The target was an HTH LytTR-type domain-containing protein from Pseudoalteromonas.

Target sequence: MLDEHKEREQPTKIKISHAGKTDFISCEEICFCKGARDYVELVINNRGSVLHHNSLSELESTLPATFLRVHRSYIVNTQFITSLSRSASGTGILHLSTGDEVPVSRRIMPKVRDALG

Starting nanobody, numbered sequentially along the chain: QVQLVETGGGLVQAGGSLRLSCAASGRLSSSDALAWFRQAPGTEREFVALIVGKDLTFYADSVKGRFVISRDNDKNMAYLQMNSLKSEDTAIYYCGASSEKSLYLRRLENFMQYWGQGTQVTVSS

Computed backbone of the complex, before any changes:
Amino acid sequence: MLDEHKEREQPTKIKISHAGKTDFISCEEICFCKGARDYVELVINNRGSVLHHNSLSELESTLPATFLRVHRSYIVNTQFITSLSRSASGTGILHLSTGDEVPVSRRIMPKVRDALG
Amino acid sequence: QVQLVETGGGLVQAGGSLRLSCAASGRLSSSDALAWFRQAPGTEREFVALIVGKDLTFYADSVKGRFVISRDNDKNMAYLQMNSLKSEDTAIYYCGASSEKSLYLRRLENFMQYWGQGTQVTVSS
Repeated sequence: MLDEHKEREQPTKIKISHAGKTDFISCEEICFCKGARDYVELVINNRGSVLHHNSLSELESTLPATFLRVHRSYIVNTQFITSLSRSASGTGILHLSTGDEVPVSRRIMPKVRDALG
Repeated sequence: QVQLVETGGGLVQAGGSLRLSCAASGRLSSSDALAWFRQAPGTEREFVALIVGKDLTFYADSVKGRFVISRDNDKNMAYLQMNSLKSEDTAIYYCGASSEKSLYLRRLENFMQYWGQGTQVTVSS
């Protein structure tokens, strides 16, 4: 990272370093992120997954506003959401256009509903 | 500077089980990735299973539910328990390892930095 950050501009790509190279993944292609220990699985539309050594908290701070932390282990790209199923306990399941399902914690359900409009 | 040695291959009847072992010499971090691949004659090497860190696992669709990858970090070992074996599981099985911080699962083979010599698994009808 050589240049100053554009503080008012959200990044449209995620930087991935591997094998001495730097790749950029377009954020709009990322369907959701799933945390596991010291890793985050970036599920990329039509390209499979990238396992990235990072935390969901760090990733949450760098992703565009279209991404929403919906569970302690999940960040979802709201542009892929097709529907939301709710349980009596107040938790939920987000259904994605890819066929994937992402859990929503009770605490965040109101924020998810507001974001979906 | 890591050497990997696979053992446990052999001839087994369809429906049977086999356990492969991969011993690492040299230093692997407990956070490094360990994976199994296989190659049948005339085909490209294909992904079988991956374990990252303690218990983060991924499997090819063709083996999901039948194979279990595990590791013992104290012994510097990775294992592949293969159950309900089929003739199409016949292949040379390779252990791979990587210390890369990012792994593309679709092209995981390109991220392996160390490879074993392979062990033959033959499943007879």

The structures and binding outcomes described here were all predicted by computer, and none was measured.

## Step 1: Tyr104 and Arg106

Arginine in place of Tyr104 and tryptophan in place of Arg106, both in the binder's CDR3, had a positive predicted effect, and this design became the parent. Tyr104 had hydrogen-bonded to target Asp23 and rested against Asp23 and Val50. Arg104 formed a salt bridge with Asp23, although it also lay near the like-charged target Arg47.

Arg106 had touched target Arg47 and hydrogen-bonded to the backbone of Asn46, whereas the broad tryptophan ring covered target Ile44, Arg47, Gly48, Ser49 and Val50. The charge pair and the wider packing could each have helped, but their effects were not separated.

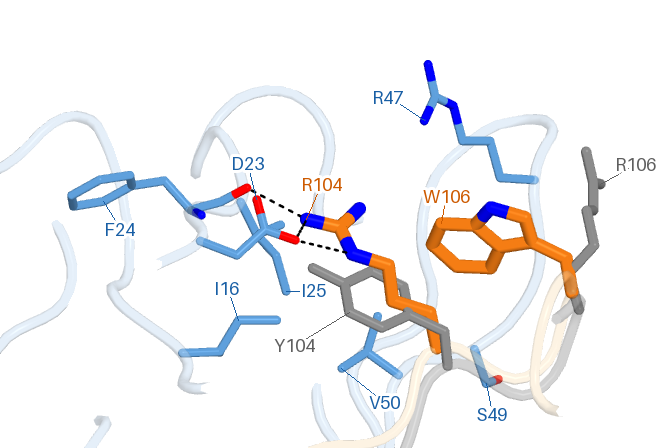
Arginine in place of Tyr104 and tryptophan in place of Arg106 near target Asp23, Arg47 and Val50, with old side chains gray, new ones orange and target residues blue. Dashes in these pictures mark polar contacts in a single prediction; the description keeps to bonds found in a majority of the models.

## Step 2: Leu105

With glutamine in place of Leu105 in CDR3, the design ranked far lower than the parent. Leucine had lain against target Ser49 and Leu51 while its backbone hydrogen-bonded to that of Ser49. The variant could not be placed reliably on the target, so it is only an inference that a polar amide was a poor neighbour for Leu51.

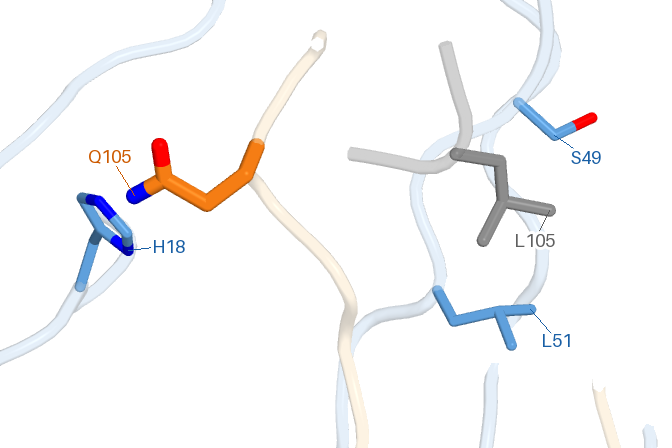
Glutamine in place of Leu105, overlaid on the parent's pose beside target Ser49 and Leu51.

## Step 3: Asn110

Serine in place of Asn110 in CDR3 was predicted to be neutral and was not kept. Asparagine had only grazed target His18. Serine gained a backbone hydrogen bond with that residue, which apparently added little.

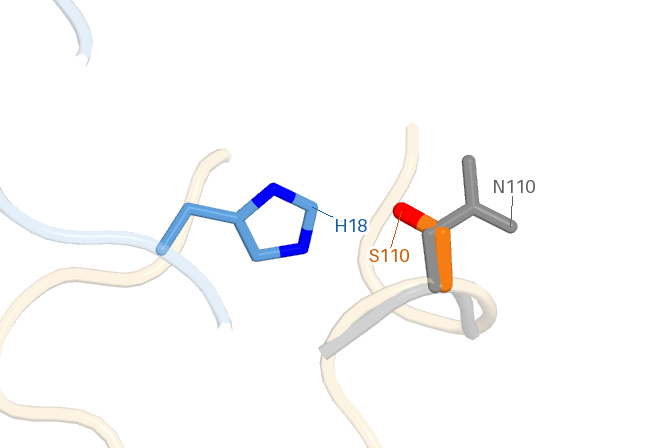
Serine in place of Asn110, beside target His18.

## Step 4: Trp106

Histidine in place of Trp106 was predicted to impair binding severely, so tryptophan stayed. The smaller, more polar ring merely brushed target Arg47 and Ser49, and binder Lys101 also lost its packing against target His53. An aromatic ring alone seemed insufficient without tryptophan's breadth.

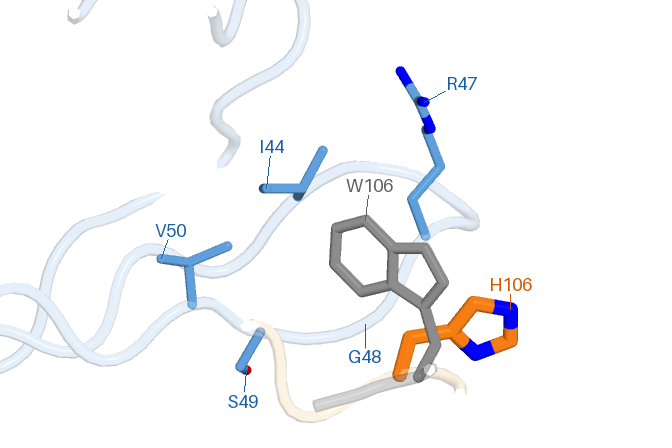
Histidine in place of Trp106, with target Ile44 and Arg47 through Val50.

## Step 5: Ser102 and Trp106

Phenylalanine in place of Ser102 and glutamate in place of Trp106, both in CDR3, left the ranking about level, and neither was adopted. Serine had touched target Ile16 and hydrogen-bonded to His52. Phenylalanine gave up that bond and packed against target Ile14, Ile16 and His52, while glutamate retained only Arg47 among tryptophan's partners. A gain at 102 may have offset a loss at 106, but neither replacement was tested alone.

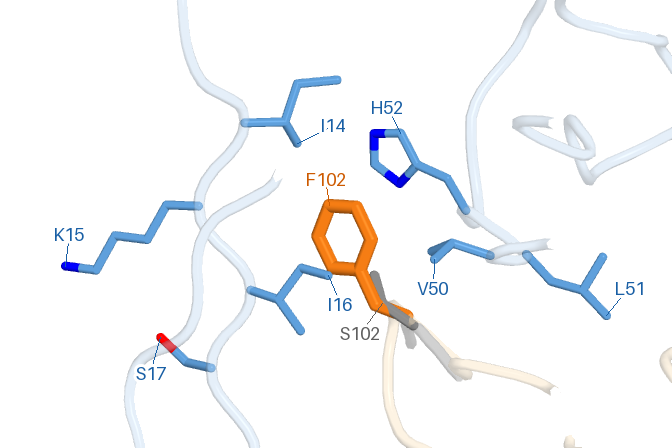
Phenylalanine in place of Ser102, near target Ile14, Ile16 and His52.

## Step 6: Leu105 and Phe111

Proline in place of Leu105, combined with arginine in place of Phe111 in CDR3, was predicted to be strongly deleterious and was discarded. No dependable binding arrangement emerged. Proline lacks an amide hydrogen and constrains the chain, which could have disrupted backbone pairing with target Ser49. Arginine also removed the ring that had rested on target His18, so either replacement could have been responsible.

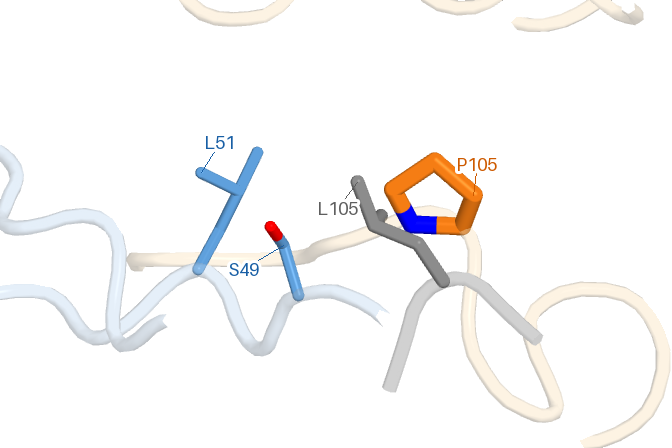
Proline in place of Leu105, overlaid on the parent's pose near target Ser49 and Leu51.

## Step 7: Leu105 and Phe111

Phenylalanine in place of Leu105 and tyrosine in place of Phe111 were together expected to hurt, and the parent was retained. Phe105 preserved the backbone bond to target Ser49 and the packing against Ser49 and Leu51. Tyr111 still met target His18, and binder Leu56 gained contact with target Tyr39. These contacts did not explain the decline.

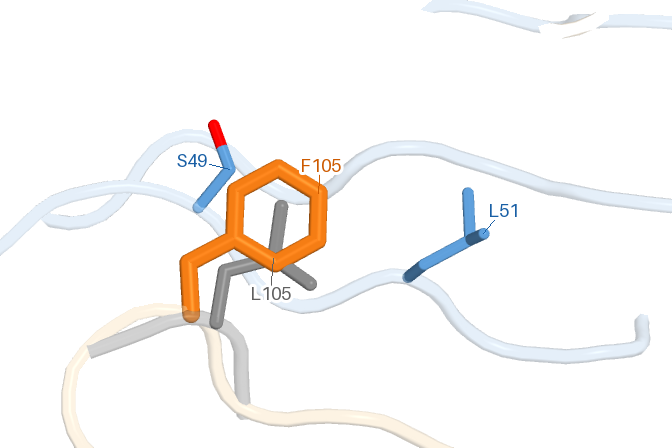
Phenylalanine in place of Leu105, beside target Ser49 and Leu51.

## Step 8: Lys101

Serine in place of Lys101 in CDR3 made little predicted difference and was not carried forward. Lysine's packing against target His53 disappeared, but the hydrogen bond between the two backbones survived. The long side chain therefore appeared dispensable.

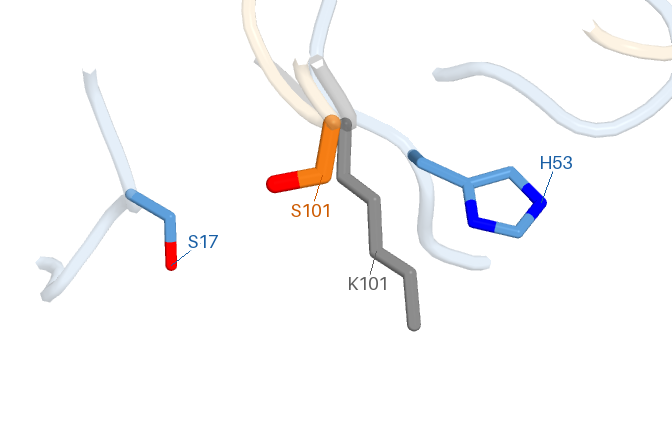
Serine in place of Lys101, with target Ser17 and His53.

## Step 9: Leu50

The predicted effect of tyrosine in place of Leu50, in the binder's CDR2, was strongly negative, and leucine stayed. It had made only glancing contact with target Leu51, yet the variant had no trustworthy pose. That small contact did not account for the loss, though a bulky ring might have disturbed the neighbouring binder loops.

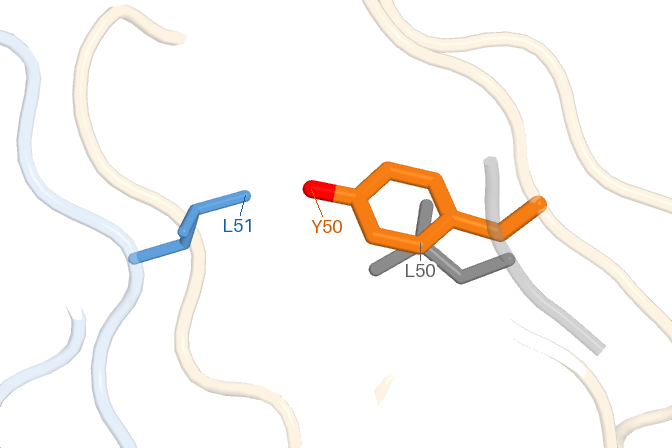
Tyrosine in place of binder Leu50, near target Leu51.

## Step 10: Leu105

Tyrosine in place of Leu105 ranked far lower and was dropped. Leucine had fitted against target Ser49 and Leu51, whereas this variant's placement was uncertain. Taken with the earlier replacements here, the result suggested that the position poorly tolerated polar groups, and perhaps aromatic bulk too.

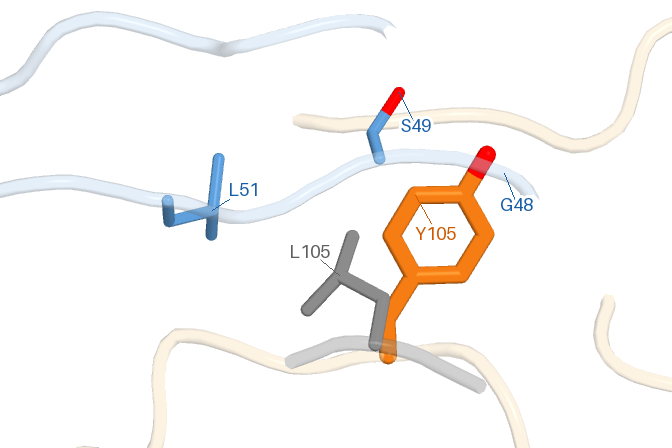
Tyrosine in place of Leu105, with target Gly48, Ser49 and Leu51.

## Step 11: Ser102

Tyrosine in place of Ser102 was predicted to improve binding and entered the parent. Where serine had reached only target Ile16 and His52, the ring lay against Ile16, His18, Asp23, Val50 and His52. The hydrogen bond to His52 was lost, as was a backbone hydrogen bond from binder Ser31 to target Tyr39. Fuller coverage of this partly hydrophobic, partly polar patch probably outweighed both losses.

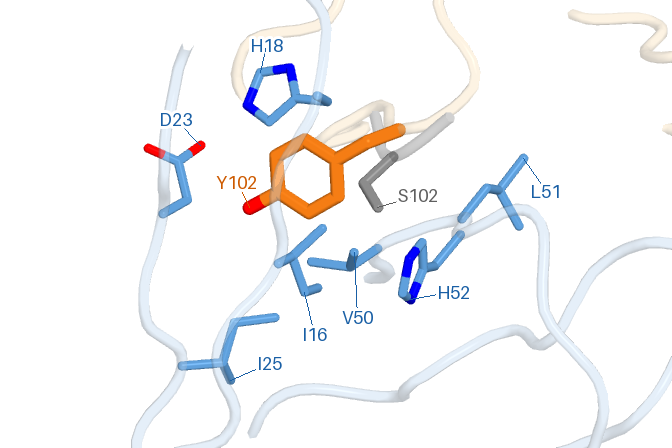
Tyrosine in place of Ser102, among target Ile16, His18, Asp23, Val50 and His52.

## Step 12: Leu103

Phenylalanine in place of Leu103 in CDR3 was expected to help, and the variant became the new parent. Both residues paired with the backbone of target Leu51 and packed against that residue. The flat ring may have fitted more closely, but the unchanged contacts left the reason open.

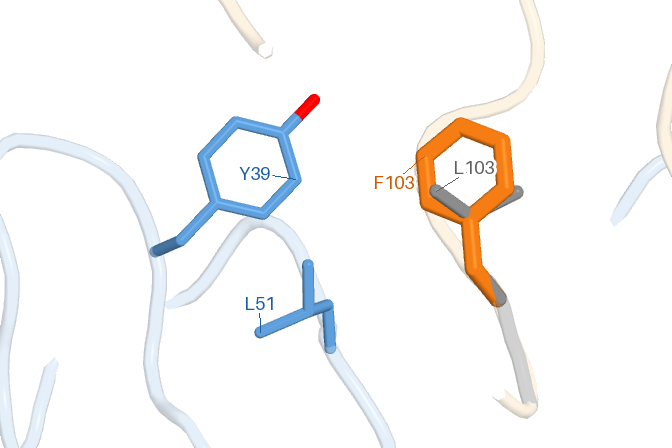
Phenylalanine in place of Leu103, near target Tyr39 and Leu51.

## Step 13: Trp106

Isoleucine in place of Trp106 had a large negative predicted effect and was rejected. Tryptophan's broad coverage shrank to faint contact with target Arg47 and Gly48. New packing of binder Phe103 against target Tyr39, and of binder Arg104 against target Val50, did not compensate. Hydrophobicity without reach appeared inadequate here.

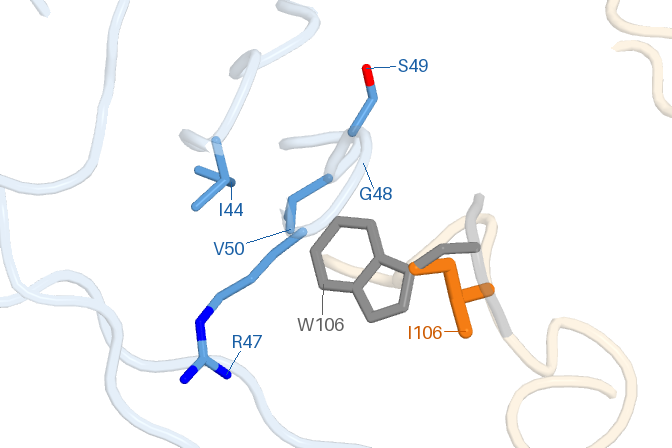
Isoleucine in place of Trp106, with target Ile44 and Arg47 through Val50.

## Step 14: Tyr102

Glycine in place of Tyr102 was predicted to be highly deleterious, so tyrosine remained. In the parent, tyrosine had covered its patch and also hydrogen-bonded to target Asp23. Glycine scarcely reached target His18 and Leu51. Losing the side chain was the likely cause, possibly compounded by a more flexible loop.

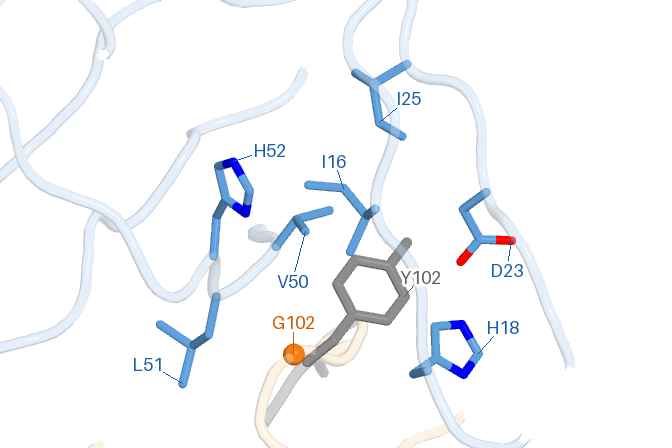
Glycine in place of Tyr102, with target Ile16, His18, Asp23, Val50 and His52.

## Step 15: Leu105

With isoleucine in place of Leu105, the design ranked about level with the parent, which was kept. The backbone bond to target Ser49 and the packing against Ser49 and Leu51 both persisted, consistent with a site suited to an aliphatic side chain of this size.

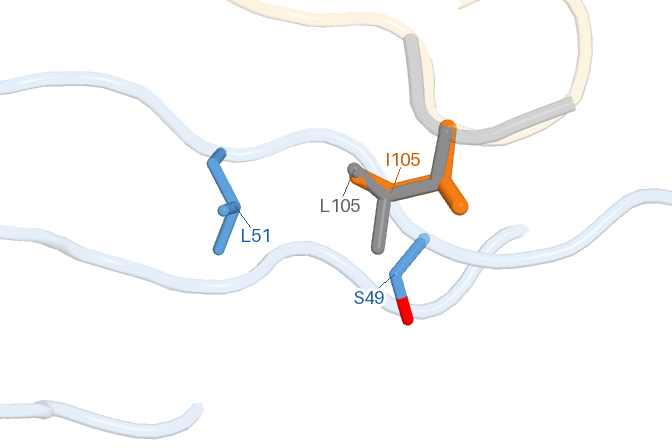
Isoleucine in place of Leu105, beside target Ser49 and Leu51.

## The final design and the target's preferences

The best design came from step 12 and ranked far higher than the starting nanobody, with a confidently predicted interface. Its replacements were Tyr102, Phe103, Arg104 and Trp106.

Final sequence: QVQLVETGGGLVQAGGSLRLSCAASGRLSSSDALAWFRQAPGTEREFVALIVGKDLTFYADSVKGRFVISRDNDKNMAYLQMNSLKSEDTAIYYCGASSEKYFRLWRLENFMQYWGQGTQVTVSS

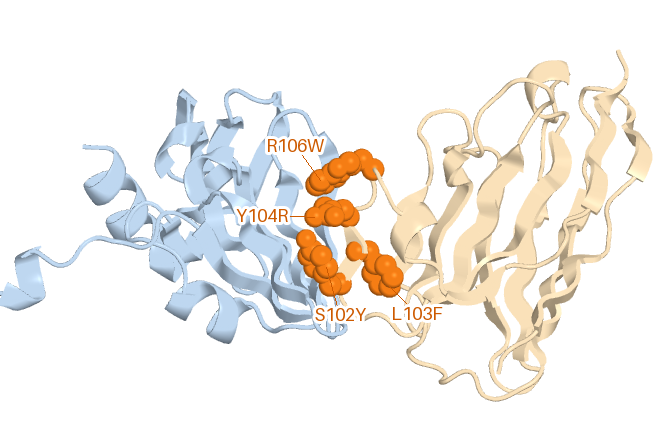
The final complex, with the target pale blue, the binder pale orange and side chains that differ from the start shown as orange spheres.

The predictions favored a CDR3 that ran alongside a target strand, with binder positions 101, 103 and 105 bonding backbone to backbone with target His53, Leu51 and Ser49. CDR2 supported it through Val52, Leu56 and Phe58, which together covered target Ala36, Tyr39, Glu41 and Leu51, and through a salt bridge from Asp55 to target Arg37. Those binder residues were never varied. Nor were binder Lys54 and Arg107, which sat near the like charges of target Arg37 and Arg47, respectively.

Along CDR3, the predictions favored a large aromatic side chain such as tyrosine at 102, phenylalanine at 103, leucine or isoleucine at 105, and tryptophan at 106. Arginine at 104 complemented target Asp23, although its own contribution was not isolated, and positions 101 and 110 tolerated serine. The predictions argued against removing the side chain at 102, using histidine or isoleucine at 106, and placing tyrosine at binder position 50. At 105 they disfavored glutamine and tyrosine, and possibly proline and phenylalanine, which were tried only alongside another replacement.